Side-chain preferences of an antibody Fv against an Amycolatopsis HEPN domain protein

The starting design was an antibody Fv modelled against a largely helical surface of the SAV-6107-like HEPN domain-containing protein from Amycolatopsis. Nothing was measured: all structures and effects on binding are computational predictions.

Target: MTSVLTDNLGNTRPVPRPRPRPVTSDTLAELARLAALAELARRSSPSLMHHAILAGTSPATVAAAAQVDVAEAHIRWHEWADTAVGRDEYLRVHTAFAEAVVARHDALEEDL

Starting Fv: VH: EVTLKESGPALVKPTQTLTLTCTFSGFSLSELNVRIGWIRQPPGKALEWLANIDGDDNKYYNPSLKNRLTISKDTSKNQVVLTMTNMDPVDTATYYCARTRNNRLAVWGQGTMVTVSS VL: DIQMTQSPSSLSASVGDRVTITCLASEDINYEIAWYQQKPGKAPKLLIYAGSILDSGVPSRFSGSGSGTDYTLTISSLQPEDFATYYCQQGYSDVLTFGGGTKVEIK

Predicted structure:
Amino acid sequence: MTSVLTDNLGNTRPVPRPRPRPVTSDTLAELARLAALAELARRSSPSLMHHAILAGTSPATVAAAAQVDVAEAHIRWHEWADTAVGRDEYLRVHTAFAEAVVARHDALEEDL
Amino acid sequence: EVTLKESGPALVKPTQTLTLTCTFSGFSLSELNVRIGWIRQPPGKALEWLANIDGDDNKYYNPSLKNRLTISKDTSKNQVVLTMTNMDPVDTATYYCARTRNNRLAVWGQGTMVTVSS
Amino acid sequence: DIQMTQSPSSLSASVGDRVTITCLASEDINYEIAWYQQKPGKAPKLLIYAGSILDSGVPSRFSGSGSGTDYTLTISSLQPEDFATYYCQQGYSDVLTFGGGTKVEIK
């Protein structure tokens, strides 16, 4: 994709491309920033799943928002919940996840 | 690294009281949803849960053995202690301590064999 | 308390076989079931918890399924290291109970 600048006389010239950054310094810094953002998202996601489900959002919807299947969402949530939520909330959200995992499995079996 | 180790006598006479100690490391009983429990297994037979204790000193007992069991903790020593009164040869078993989280037993000690005989 | 009825009590199977072990709870346990493997002279090892979640490092040939009172452990292709005794355990109640065990033996 090439863009151009047009002056008020109709002449065109290519938009200058930015110079590429040195691979060893700028690229490594960018990789580190992306890795930190991914880690933050991974650590924050289970608590958001938990509170959305307590508020009435289905586990299937929560998994879709996190771009994972519901079985993976259940595993990620459970790893966090083990140390983060009390027994009563644990059982409520666990039951919702487990039911959704069974329902997803049954739907795939029917489509065969 | 989470570890648990059982200690106590290998031989107990009938009618005596068994005292078992679980020494643990790598976690705290103050962690959410954590308990330490005791499970036994007679030779060649099924597992039988005995008792659990949590960091808030809530105690849970197998109802069939409740009047014979006492569980307690000493957090300064990272120990949980089980006593079982009026031992009988049918109580001969391997005794395990284990850490539970949300009522599953993910980490077990190696077990200690207790024989009850004259 | 909640009784767990495990079946069969023993089975014989060959390497590569699909093995199914069943536990029936005396009341609804809401997927709060765990499965353990025990080899002679060793402590039990957790395989599956919360109905269907594999514990870390457990091979994917193990799976848990079921709902309500009926739960199943499946080994999709039995391996030589899978010959052991298996136990189910409910954790829905704070009074924990185990099934009677299933000994899986080489045929």

Numbering is sequential along each chain. Heavy-chain L32 and N33 of CDR-H1 met target residues D82 to V85, where a helix gives way to a short loop, while CDR-H3 engaged target D82, T83, R87 and Y90. The light chain spanned the helices on either side, with light-chain Y49 and I53 against target H78 and CDR-L1 along target R87 to E99.

1. Heavy-chain N33R ranked far lower than the starting design. The asparagine had hydrogen-bonded to the backbone of target D82 and V85, whereas the arginine variant could not be placed reliably. A short amide suits exposed backbone, and a long, charged side chain probably could not reproduce that geometry.

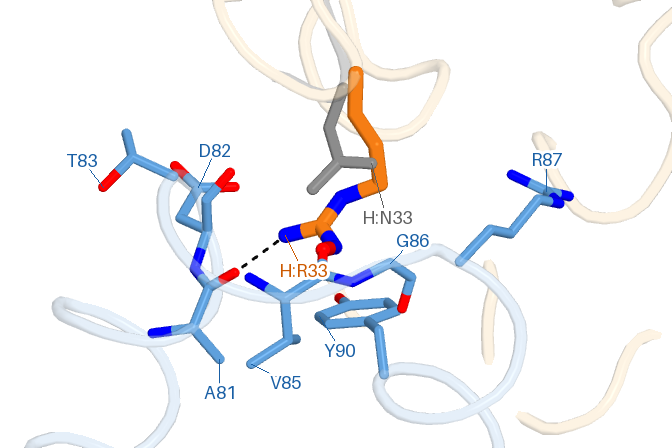
Heavy-chain N33R near target D82, V85 and G86, with the old side chain gray, the new one orange and target residues blue. Only one of the repeated predictions is pictured each time, with dashes for its possible hydrogen bonds; only those that persist from model to model count as bonds in the text.

2. Heavy-chain L32I was predicted to be neutral, and the starting design remained the incumbent. Leucine lay against target T83, A84 and V85; isoleucine kept T83 and V85. Moving the branch point closer to the backbone thus gave up a contact that seemed to matter little.

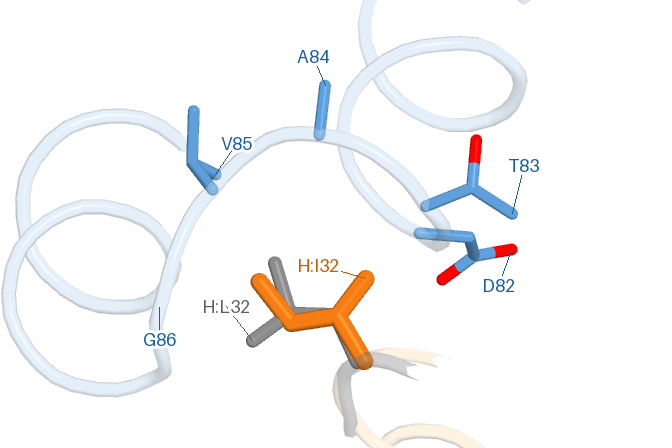
Heavy-chain L32I beside target T83, A84 and V85.

3. Light-chain A50Y was strongly disfavored by the calculation. This CDR-L2 alanine had only brushed target H74, H78, Y90 and H94, and the tyrosine variant gave no trustworthy binding geometry. With residues from both helices already near the methyl group, there may have been no room for a ring.

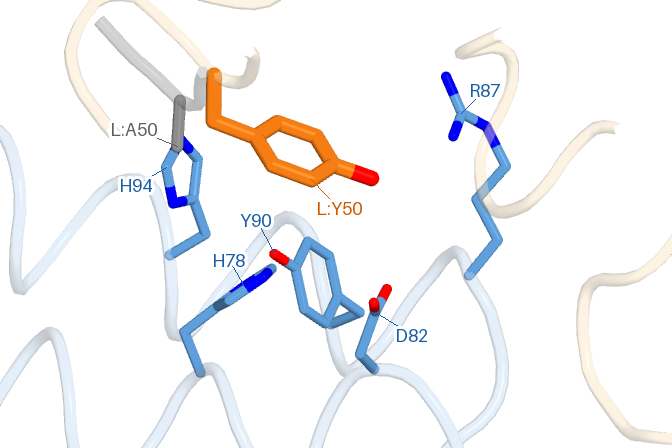
Light-chain A50Y among target H78, Y90 and H94.

4. With light-chain N30Q and Y31A together, predicted affinity increased greatly, and the pair was carried forward. Glutamine preserved the backbone hydrogen bond to target H94 and added packing against T95. Alanine gave up the tyrosine's packing with target A98 and E99 and only grazed H94 and A98, while light-chain S67 came to rest on target V102. Removing the ring may have let the light chain settle closer to the helix, but this round could not separate the two CDR-L1 swaps.

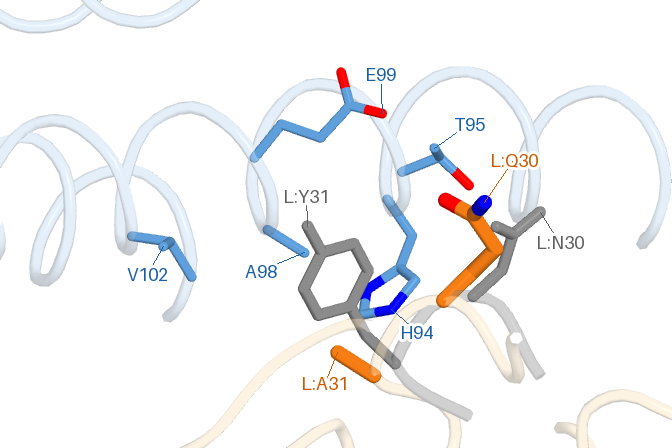
Light-chain N30Q and Y31A along target H94, T95, A98, E99 and V102.

5. Heavy-chain R104Y made the modelled interaction much weaker than the incumbent's. The CDR-H3 arginine had formed a salt bridge with target D82, and tyrosine offered only a glancing contact with target Y90. The likely cost was leaving the aspartate without its positively charged partner.

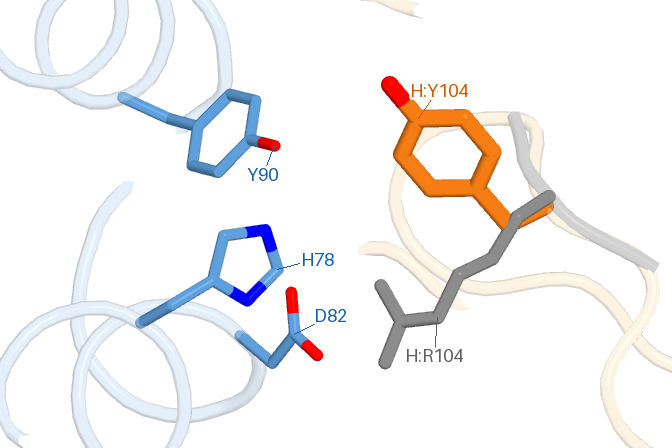
Heavy-chain R104Y near target H78, D82 and Y90.

6. Heavy-chain N102F ranked higher and joined the incumbent. Asparagine had hydrogen-bonded to target D82 and R87 and leaned on Y90; phenylalanine instead packed against target A81, D82, R87 and Y90. Even charged residues present nonpolar carbon along their side chains, and covering that surface with a ring apparently outweighed the lost hydrogen bonds.

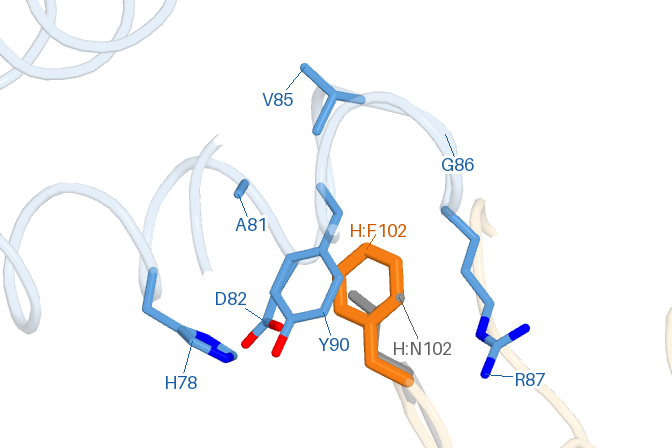
Heavy-chain N102F among target A81, D82, R87 and Y90.

7. Heavy-chain L32I, tried on the updated incumbent, again left the ranking essentially unchanged and was not kept. Of the leucine's contacts with target T83, A84 and V85, only T83 remained. The extent of packing at this helix end appeared to count for little.

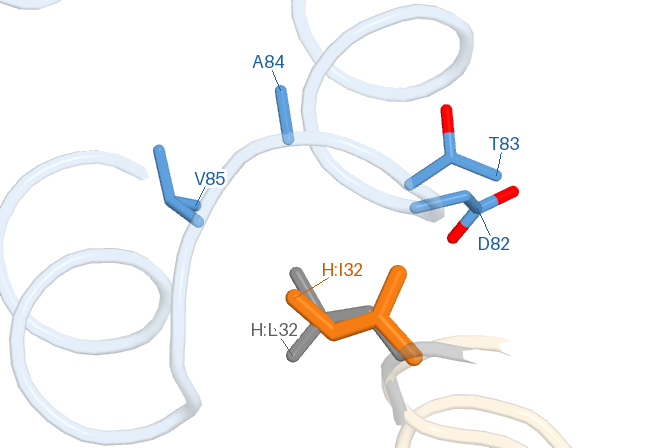
Heavy-chain L32I next to target D82 to V85.

8. When heavy-chain N33R was repeated on this background, predicted affinity decreased sharply. This time arginine rested on target G86, but the hydrogen bonds from position 33 to the backbone of target D82 and V85 were gone. Heavy-chain R101 gained a bond to the target D82 backbone without making up the difference, which supported a specific role for the asparagine amide.

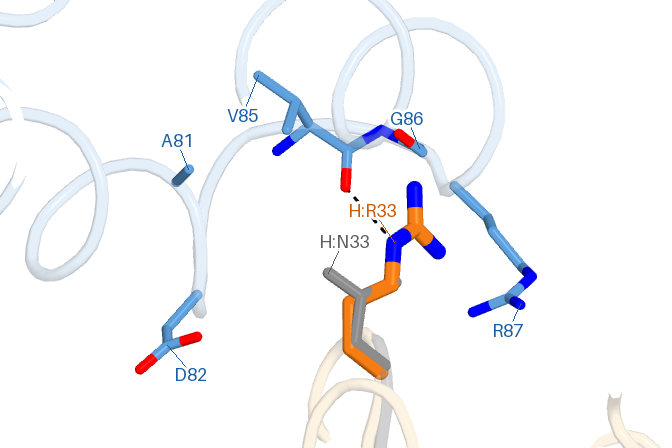
Heavy-chain N33R beside target D82, V85, G86 and R87.

9. Heavy-chain F102N with light-chain Q30N, two reversions, was predicted to be deleterious. Heavy-chain N102 recovered its hydrogen bonds to target D82 and R87 but lacked the ring's broader packing, while light-chain N30 bonded to target H94 and T95 much as glutamine did in the incumbent. Elsewhere, heavy-chain N103 met target R87, but light-chain I53 lost target H74 and light-chain D94 lost a salt bridge with target R87. Removal of the phenylalanine was the likelier cause, given round 6, and both incumbent residues stayed.

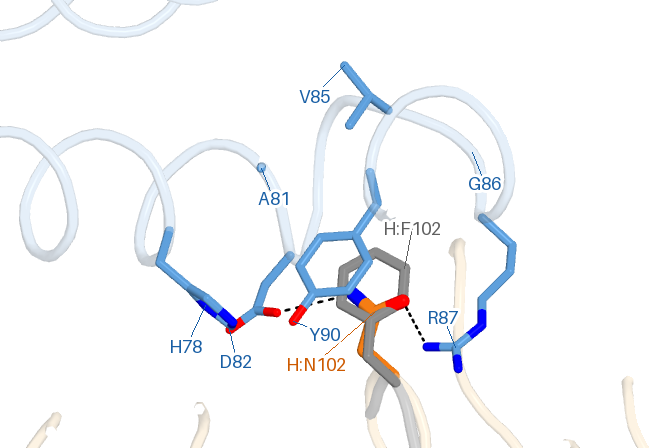
Heavy-chain F102N with target A81, D82, R87 and Y90.

10. Heavy-chain F102Y and R104N together ranked far lower. Tyrosine still packed against target A81, D82 and Y90, though no longer R87, and added hydrogen bonds to the backbone of A81 and V85. Asparagine at 104 made no lasting contact, so the salt bridge to target D82 vanished. That loss plausibly dominated, as in round 5, leaving the tyrosine's own effect unresolved.

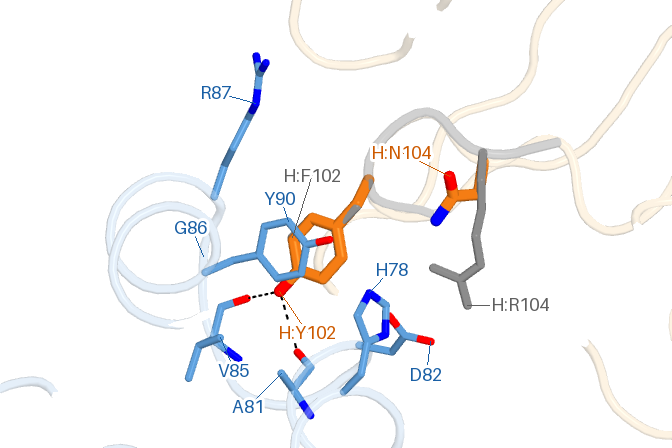
Heavy-chain F102Y and R104N around target A81, D82, V85 and Y90.

11. Light-chain G51F was favored by the calculation and carried forward. Glycine had made no persistent contact, whereas phenylalanine reached target H74 on one helix and A98, V101 and V102 on the other. Light-chain A31 also gained a backbone hydrogen bond to target H94. The ring seemed to cover a largely hydrophobic patch that CDR-L2 had left unused.

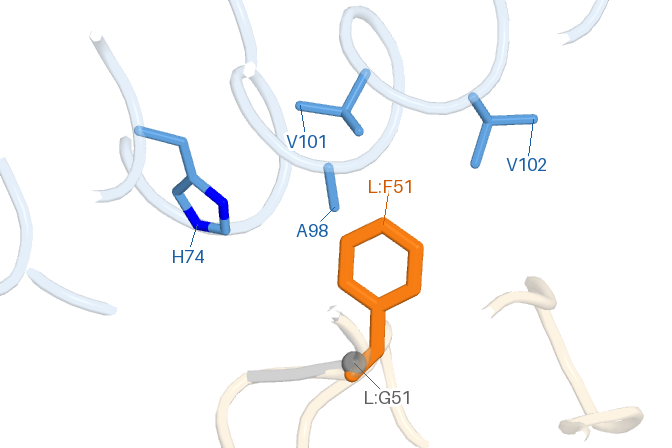
Light-chain G51F facing target H74, A98, V101 and V102.

12. Combining heavy-chain R101E with light-chain I53F was predicted to be strongly deleterious. The arginine had lain against target D82 and the isoleucine against target H74, I75 and H78; the variant could not be positioned with any certainty. Repulsion between glutamate and aspartate was one possible cause and crowding by the larger ring another, but neither was isolated.

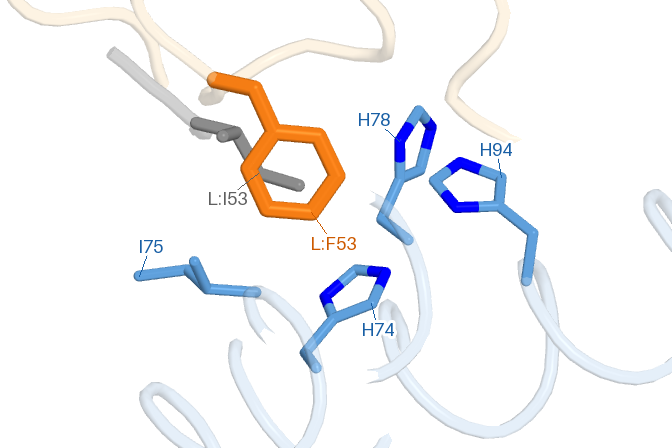
Light-chain I53F near target H74, I75 and H78.

13. After light-chain F51Y, the modelled interaction became much weaker. Tyrosine retained target A98 and V102 but lost H74 and V101. Since the two side chains differ only by a hydroxyl, the site probably could not accommodate the extra length or polarity at the ring's tip.

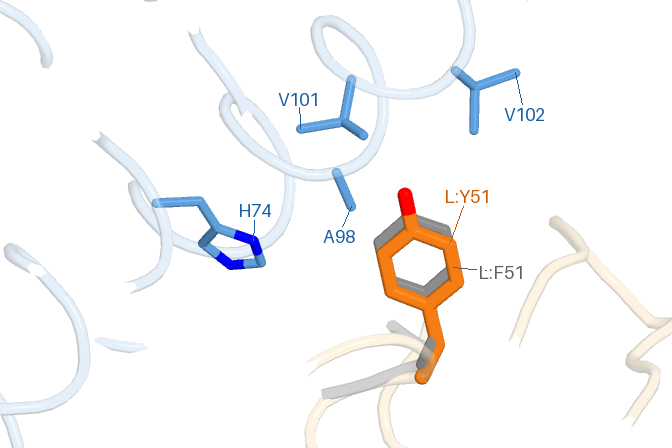
Light-chain F51Y with target H74, A98, V101 and V102.

14. Heavy-chain Y60D with light-chain E32F ranked lower. Neither residue at heavy-chain 60, in CDR-H2, engaged the target consistently. Phenylalanine kept the glutamate's packing against target Y90, L91 and H94 but lacked its hydrogen bonds to Y90 and H94. Heavy-chain F102 also lost target A81, and light-chain F51 lost target H74. The missing hydrogen bonds offered the simplest explanation, although an indirect effect of the heavy-chain swap could not be excluded.

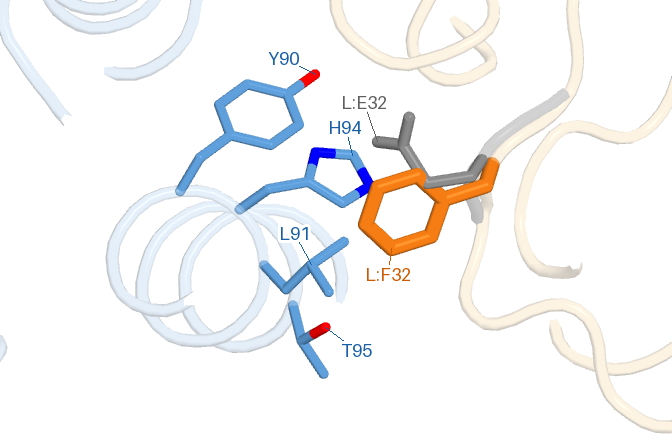
Light-chain E32F beside target Y90, L91 and H94.

15. Heavy-chain L32Y left predicted affinity about where it was and was not adopted. Tyrosine touched target T83, A84 and V85, just as leucine had. The position evidently had room for a ring but offered it no new partner.

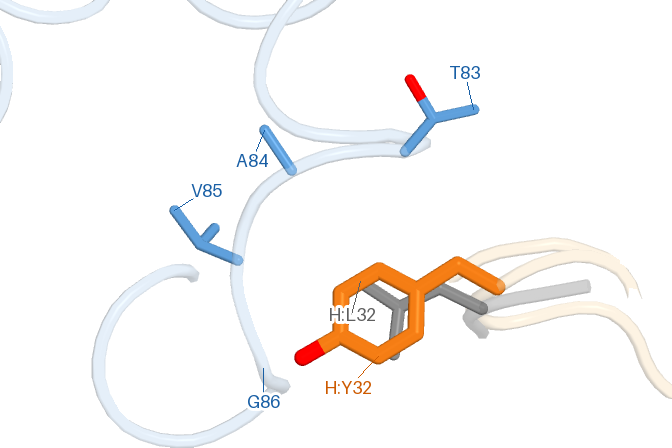
Heavy-chain L32Y next to target T83, A84 and V85.

16. Heavy-chain L32I paired with light-chain Y49I was disfavored by the calculation. Heavy-chain I32 again touched only target T83, and isoleucine at the light-chain framework position still met target H78. Heavy-chain R101 lost target D82, while heavy-chain F102 exchanged target A81 for G86. Because L32I alone had twice been neutral, Y49I was the likelier cause, perhaps because a flat ring suits the histidine better than a branched chain does.

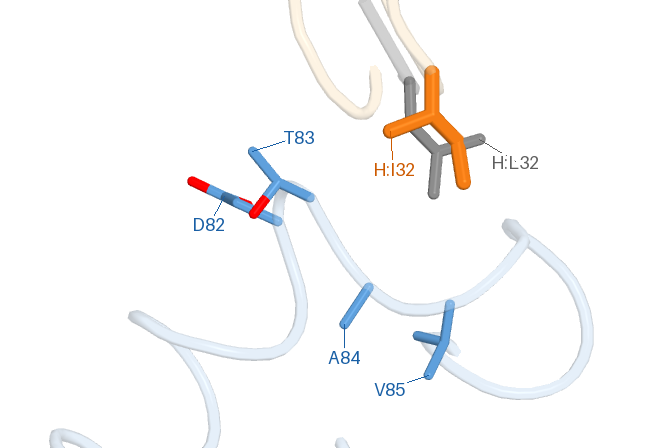
Heavy-chain L32I alongside target T83, A84 and V85.

The best design overall was the incumbent from round 11, carrying heavy-chain N102F and light-chain N30Q, Y31A and G51F. It ranked far higher than the starting design, and its interface was predicted with confidence.

Final Fv: VH: EVTLKESGPALVKPTQTLTLTCTFSGFSLSELNVRIGWIRQPPGKALEWLANIDGDDNKYYNPSLKNRLTISKDTSKNQVVLTMTNMDPVDTATYYCARTRFNRLAVWGQGTMVTVSS VL: DIQMTQSPSSLSASVGDRVTITCLASEDIQAEIAWYQQKPGKAPKLLIYAFSILDSGVPSRFSGSGSGTDYTLTISSLQPEDFATYYCQQGYSDVLTFGGGTKVEIK

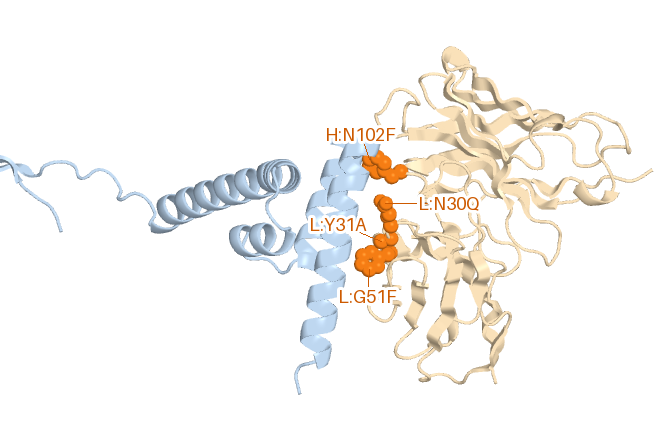
The final complex, with the target pale blue, the binder pale orange and side chains that differ from the start shown as orange spheres.

Against this target, the predictions favor a set of polar anchors combined with two phenylalanines. The anchors are a short amide at heavy-chain 33 for the backbone of target D82 and V85, an arginine at heavy-chain 104 for the D82 carboxylate and, less certainly, a glutamate at light-chain 32 for target Y90 and H94. Light-chain Y92 and D94 also hold target R87 in the final model, though neither was varied. Heavy-chain F102 covers target A81, D82, R87 and Y90, while light-chain F51 bridges target H74 and the nonpolar A98, V101 and V102. Glutamine and alanine at light-chain 30 and 31 are favored as a pair, and heavy-chain 32 accepts leucine, isoleucine or tyrosine.

The calculations argue against arginine at heavy-chain 33, removing the charge at heavy-chain 104, and tyrosine at light-chain 50 or 51. On the weaker evidence of paired swaps, they also favor keeping heavy-chain R101 beside target D82, and light-chain Y49 and I53 against target H78.